# Reshaping a nanobody against a MazF family protein

An arginine on a loop of the target, a MazF family transcriptional regulator from Methylobacterium, meets the starting nanobody in several ways at once: through its charge, its long side chain and its backbone. All structures and binding changes described here come from a computational model, and none has been observed experimentally.

Target sequence: MDVVLTPTGSSGSAWVLADRLGRRLGTVTTSPGAIGFQIRPEASGLLKGVKREHPSLDAAMSAIADLAQGACTLDSQDWD

Starting nanobody: EVQLVESGGGLVQAGGSLRLSCVASGIILEHAKIAWYRQPPGNERDWVATIFRRTTEYADSVKGRFTVSRDNAKNTLYLQMNSLEPEDTATYYCWDHRNDIWGQGTLVTVSS

Residues are numbered sequentially along each chain, not by an antibody scheme. That arginine is the target's R24. It forms a salt bridge with the binder's D100, lies against the binder's W95 and W102, and makes a backbone hydrogen bond with the binder's Y37. Nearby, the binder's W47, T50 and E57 gather around target L21.

Every edit is to the binder. Each variant is compared with the template, the best design so far, which is initially the starting nanobody.

## K33->I

K33 in CDR1 only grazes target G22. Replacing it with isoleucine is predicted to weaken binding, and the edit is dropped. The model cannot place this variant with confidence, and so faint an original contact does little to explain the loss.

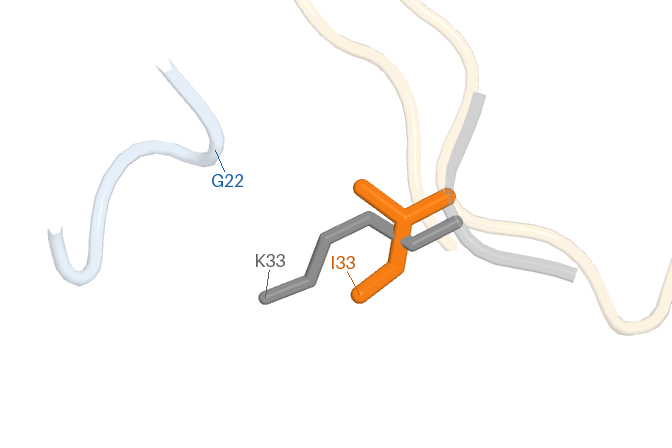
K33->I near target G22, with the old side chain in gray, the new one in orange and target residues in blue. Dashes in these pictures mark polar contacts in a single prediction; some don't hold up in repeat predictions, and the text doesn't count them.

## A32->S

A32, also in CDR1, has no lasting contact with the target. With serine here, predicted binding is essentially unchanged, so the template stays. Serine makes no steady contact either, which suggests that its hydroxyl has no partner to reach.

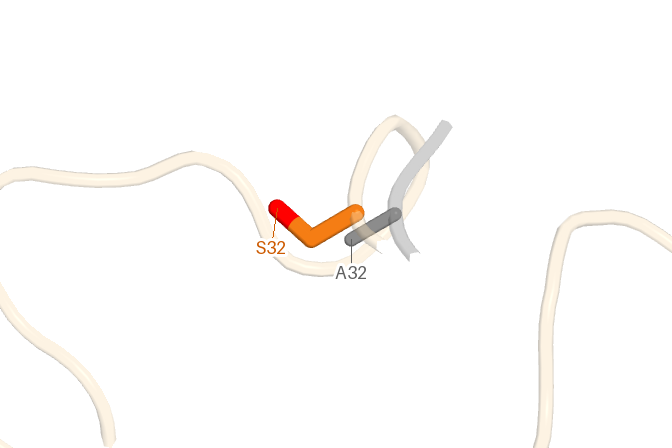
A32->S, with no target residue close enough to be drawn.

## D100->Y

This edit puts tyrosine in place of the CDR3 aspartate that pairs with target R24. The variant is expected to be a much weaker binder and is discarded. No reliable pose emerges. Lost charge, added bulk or both could be responsible.

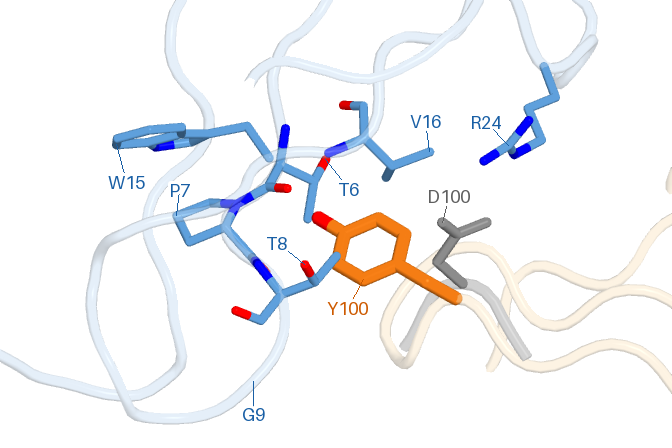
D100->Y laid onto the template's pose, with target T6, T8, V16 and R24 among the residues drawn.

## A35->V, E57->D and N99->P

In the template, A35 in CDR1 brushes target G22, E57 in CDR2 rests against target L21, and N99 in CDR3 has no steady partner. Together, the edits are predicted to diminish binding sharply, and none is kept. The binding geometry becomes uncertain. Proline could distort the loop beside D100, but its effect cannot be separated from the other two.

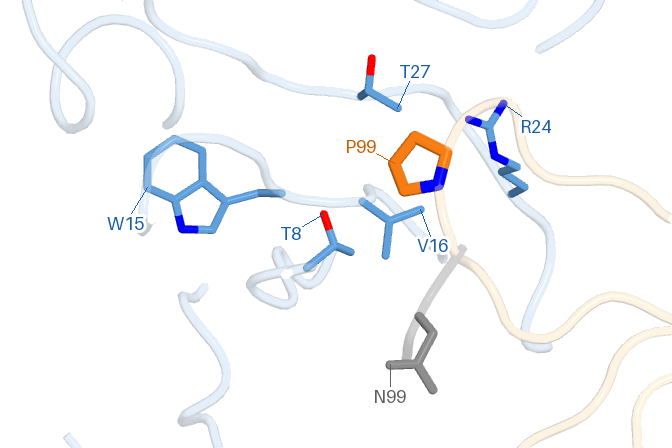
N99->P laid onto the template's pose, near target T8, V16 and R24.

## D100->N

Asparagine keeps roughly the shape of the aspartate that bridges to target R24, but is neutral. The predicted effect is strongly negative, and D100 stays. Again the pose is unreliable. Since a similar-sized residue fares badly too, the missing charge is the likeliest common cause.

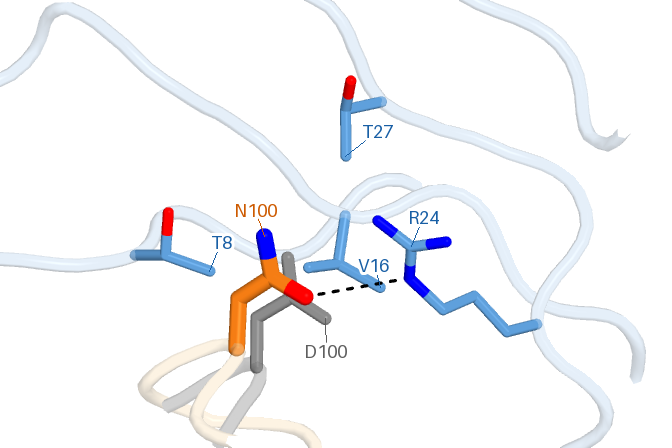
D100->N beside target T8, V16, R24 and T27.

## E30->R, E57->S and H97->L

E30 in CDR1 makes no consistent target contact, E57 lies against target L21, and H97 in CDR3 covers target V16 and A18. This combination is expected to enhance affinity, and it becomes the template.

R30 still has no steady partner, and S57 only skims target L21. L97 now sits against target T6, V16 and G22. Leucine plausibly suits this largely nonpolar patch better than histidine does. The edits also remove two negative charges and add a positive one, however, and no single edit can take the credit.

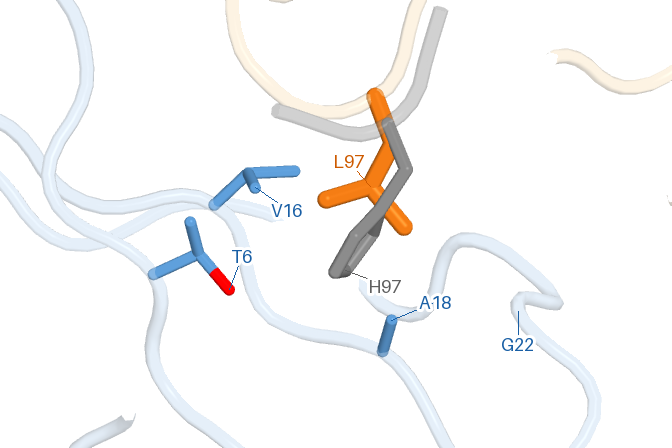
H97->L among target T6, V16, A18 and G22.

## R53->I, R98->K and D100->E

R53 in CDR2 lightly touches target D80, R98 in CDR3 grazes target T6, P7 and T8, and D100 pairs with target R24. The variant is expected to be a weaker binder, so the template stands.

I53 has no steady contact. K98 hydrogen-bonds to the backbone of target P7 and uses its own backbone to bond to target T8. E100 keeps the salt bridge and also contacts target V16. These contacts do not explain the decline, a reminder that new hydrogen bonds need not mean a better design.

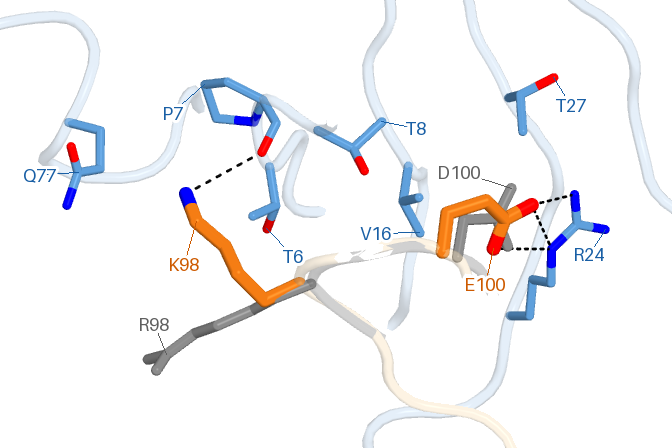
R98->K and D100->E near target P7, T8, V16 and R24.

## W95->Y

W95 in CDR3 lies against both target V16 and R24. Tyrosine, a smaller aromatic residue, is predicted to weaken binding greatly and is not adopted. The model finds no convincing placement. Tryptophan's broad double ring may be needed to span the valine and the arginine side chain together.

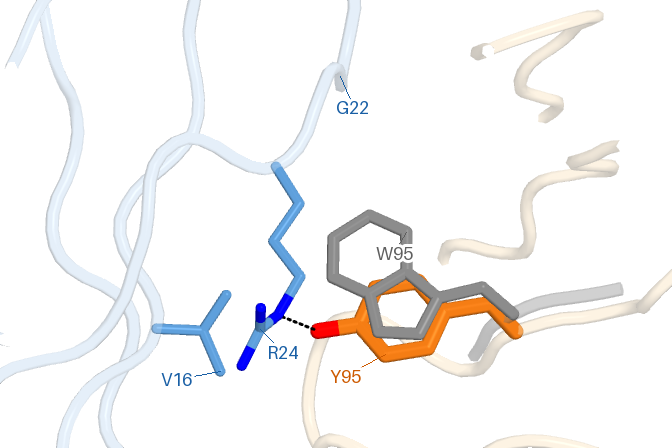
W95->Y beside target V16, G22 and R24.

## S57->T, L97->F and R98->L

S57 has a faint contact with target L21, L97 fits against target T6, V16 and G22, and R98 brushes target T6, P7 and T8. The three edits are expected to reduce affinity substantially and are set aside. With no trustworthy pose, crowding at position 97 and lost charge at position 98 are only possibilities.

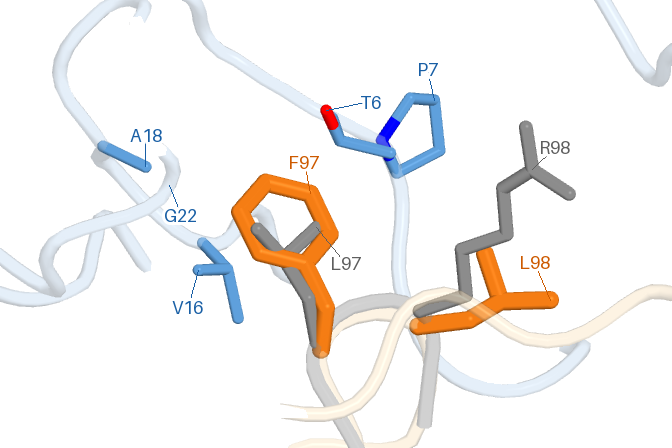
L97->F and R98->L near target T6, P7, V16, A18 and G22.

## T50->H

T50 in CDR2 nestles against target L21 and hydrogen-bonds to its backbone. For histidine, the predicted effect is negative, and threonine is retained. H50 contacts target L21 and G22 but loses the hydrogen bond. A short side chain with a well-placed hydroxyl seems more useful here than a larger ring.

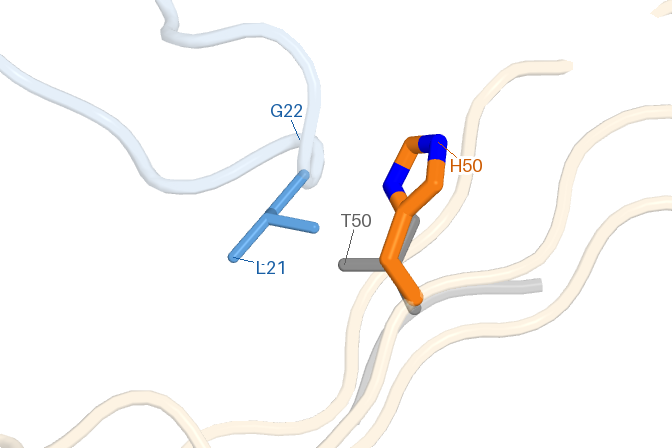
T50->H beside target L21 and G22.

## D100->Y with R30, S57 and L97 in place

Tyrosine again replaces the partner of target R24, now in the updated template. It is predicted to diminish binding severely and is rejected. The pose is once more unresolved, so the earlier edits apparently do not relieve the need for an acid here.

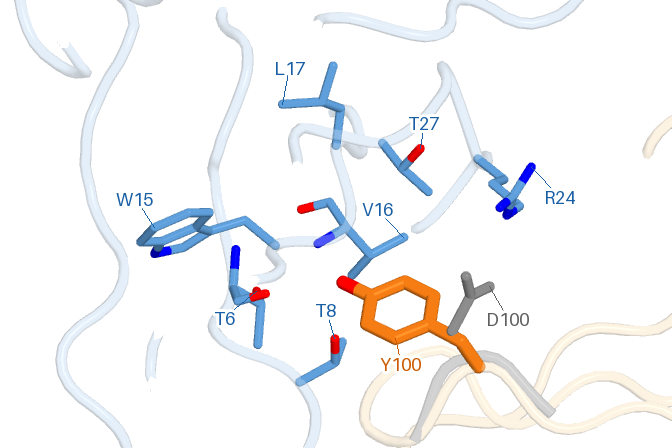
D100->Y laid onto the template's pose, near target T6, T8, V16 and R24.

## R53->P

R53 makes only a glancing contact with target D80. Proline is predicted to boost binding, and this variant becomes the template.

P53 has no steady target contact itself, but its neighbors gain some. The binder's T50 now rests against target G22 and hydrogen-bonds to its backbone, while the binder's F52 meets target L21. Proline restricts the backbone, so it may hold CDR2 in a shape that fits this target loop.

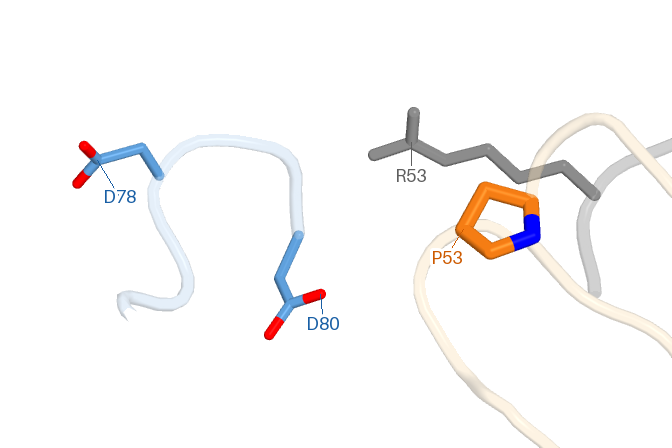
R53->P near target D78 and D80.

## F52->Y, L97->Y and R98->S

In the new template, F52 leans on target L21, and L97 on target T6 and V16. R98 forms a salt bridge with target D80 and bonds through its backbone to target T8. The variant is expected to be a far weaker binder and goes no further. Its pose is uncertain. Adding hydroxyls at two nonpolar contacts and removing a salt bridge could each contribute.

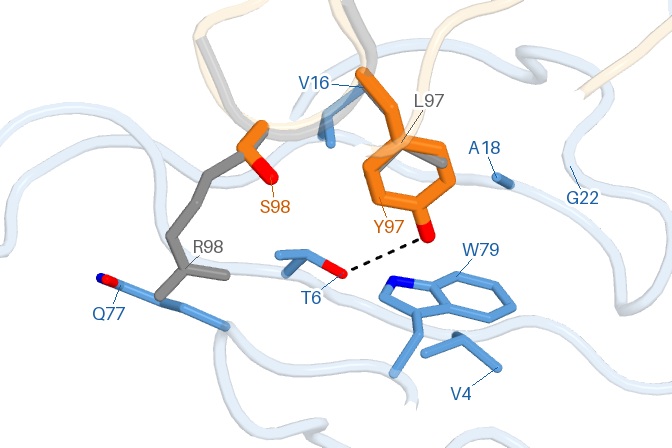
L97->Y and R98->S near target T6, V16, A18 and Q77.

## L97->F

Here phenylalanine alone replaces the leucine lying against target T6 and V16. The predicted effect is large and negative, so L97 remains.

F97 contacts target A18 instead. Elsewhere, the binder's P53 meets target W79, and the binder's R45 comes close to the like-charged target R24. The ring probably fits poorly in leucine's place and shifts the interface. This could also account for part of the loss in the earlier variant containing F97.

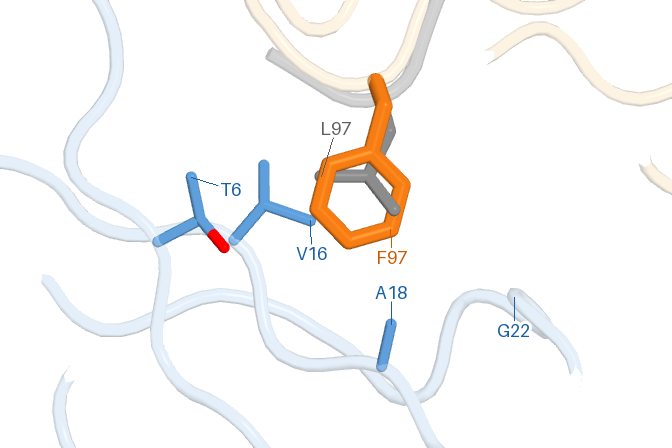
L97->F among target T6, V16, A18 and G22.

## A35->Y, R98->E and N99->D

A35 and N99 lightly touch target G22 and T8, respectively, while R98 engages target T8 and D80. These edits are expected to reduce affinity greatly, and the template is unchanged. No dependable pose results. The two new acids might repel target D80, and tyrosine might crowd position 35.

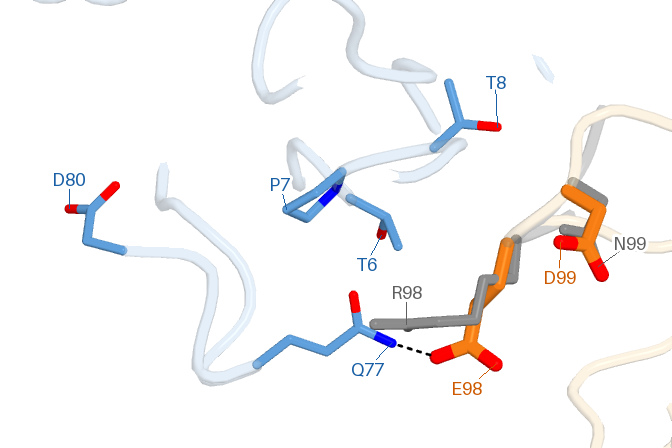
R98->E and N99->D near target T8, Q77 and D80.

## W95->Y, L97->P and R98->K

These CDR3 positions hold W95 against target V16 and R24, L97 against target T6 and V16, and R98 against target T8 and D80. The combination is predicted to weaken binding drastically and is not carried forward. The model cannot settle on a pose. W95->Y was already damaging alone, so the result says little about the other two edits.

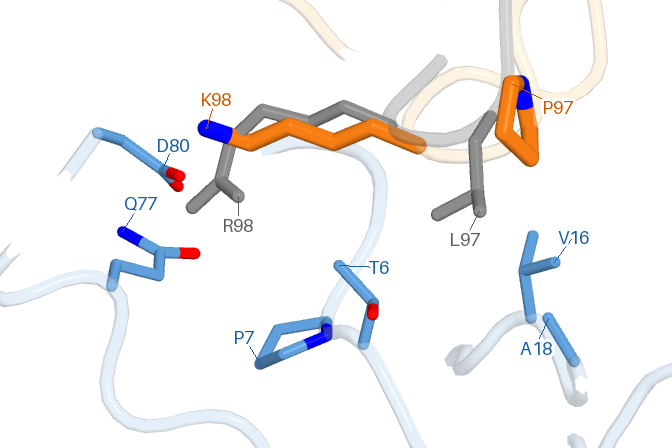
L97->P and R98->K laid onto the template's pose, near target T6, V16 and D80.

## What this target wants from a binder

The best design carries E30->R, R53->P, E57->S and H97->L. It is expected to be a much stronger binder than the starting nanobody, and its interface is modelled with confidence.

Final nanobody: EVQLVESGGGLVQAGGSLRLSCVASGIILRHAKIAWYRQPPGNERDWVATIFPRTTSYADSVKGRFTVSRDNAKNTLYLQMNSLEPEDTATYYCWDLRNDIWGQGTLVTVSS

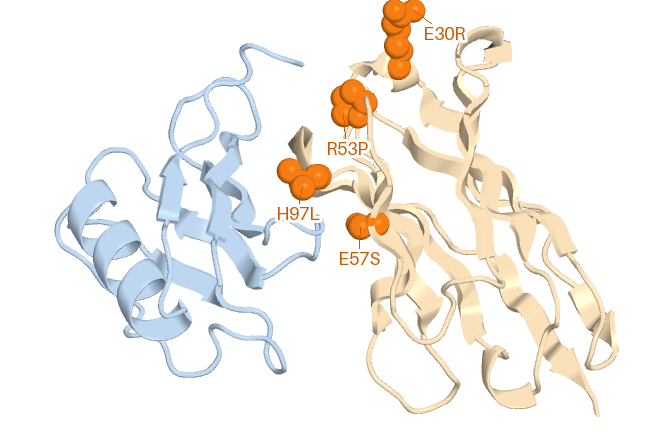
The final complex, with the target in pale blue, the binder in pale orange and the changed side chains as orange spheres.

The predictions favor a CDR3 with an acid at position 100 for target R24, tryptophan at 95 across target R24 and V16, and leucine at 97 against target T6 and V16. R98 reaches target D80, although it was never edited alone.

Around target L21 and G22, the favored CDR2 combines backbone hydrogen bonds from the small hydroxyl residues T50 and S57 with nonpolar contact from F52, probably supported by P53. The framework's Y37 and W47, both untested, contact the same target loop. The binder's K33 forms a salt bridge with target D75 in the final model, which may be why isoleucine serves less well.

The predictions argue against neutral residues at binder position 100, a smaller ring at 95, an aromatic ring at 97 and histidine at 50. Fit and correctly placed charge appear to matter more than added bulk.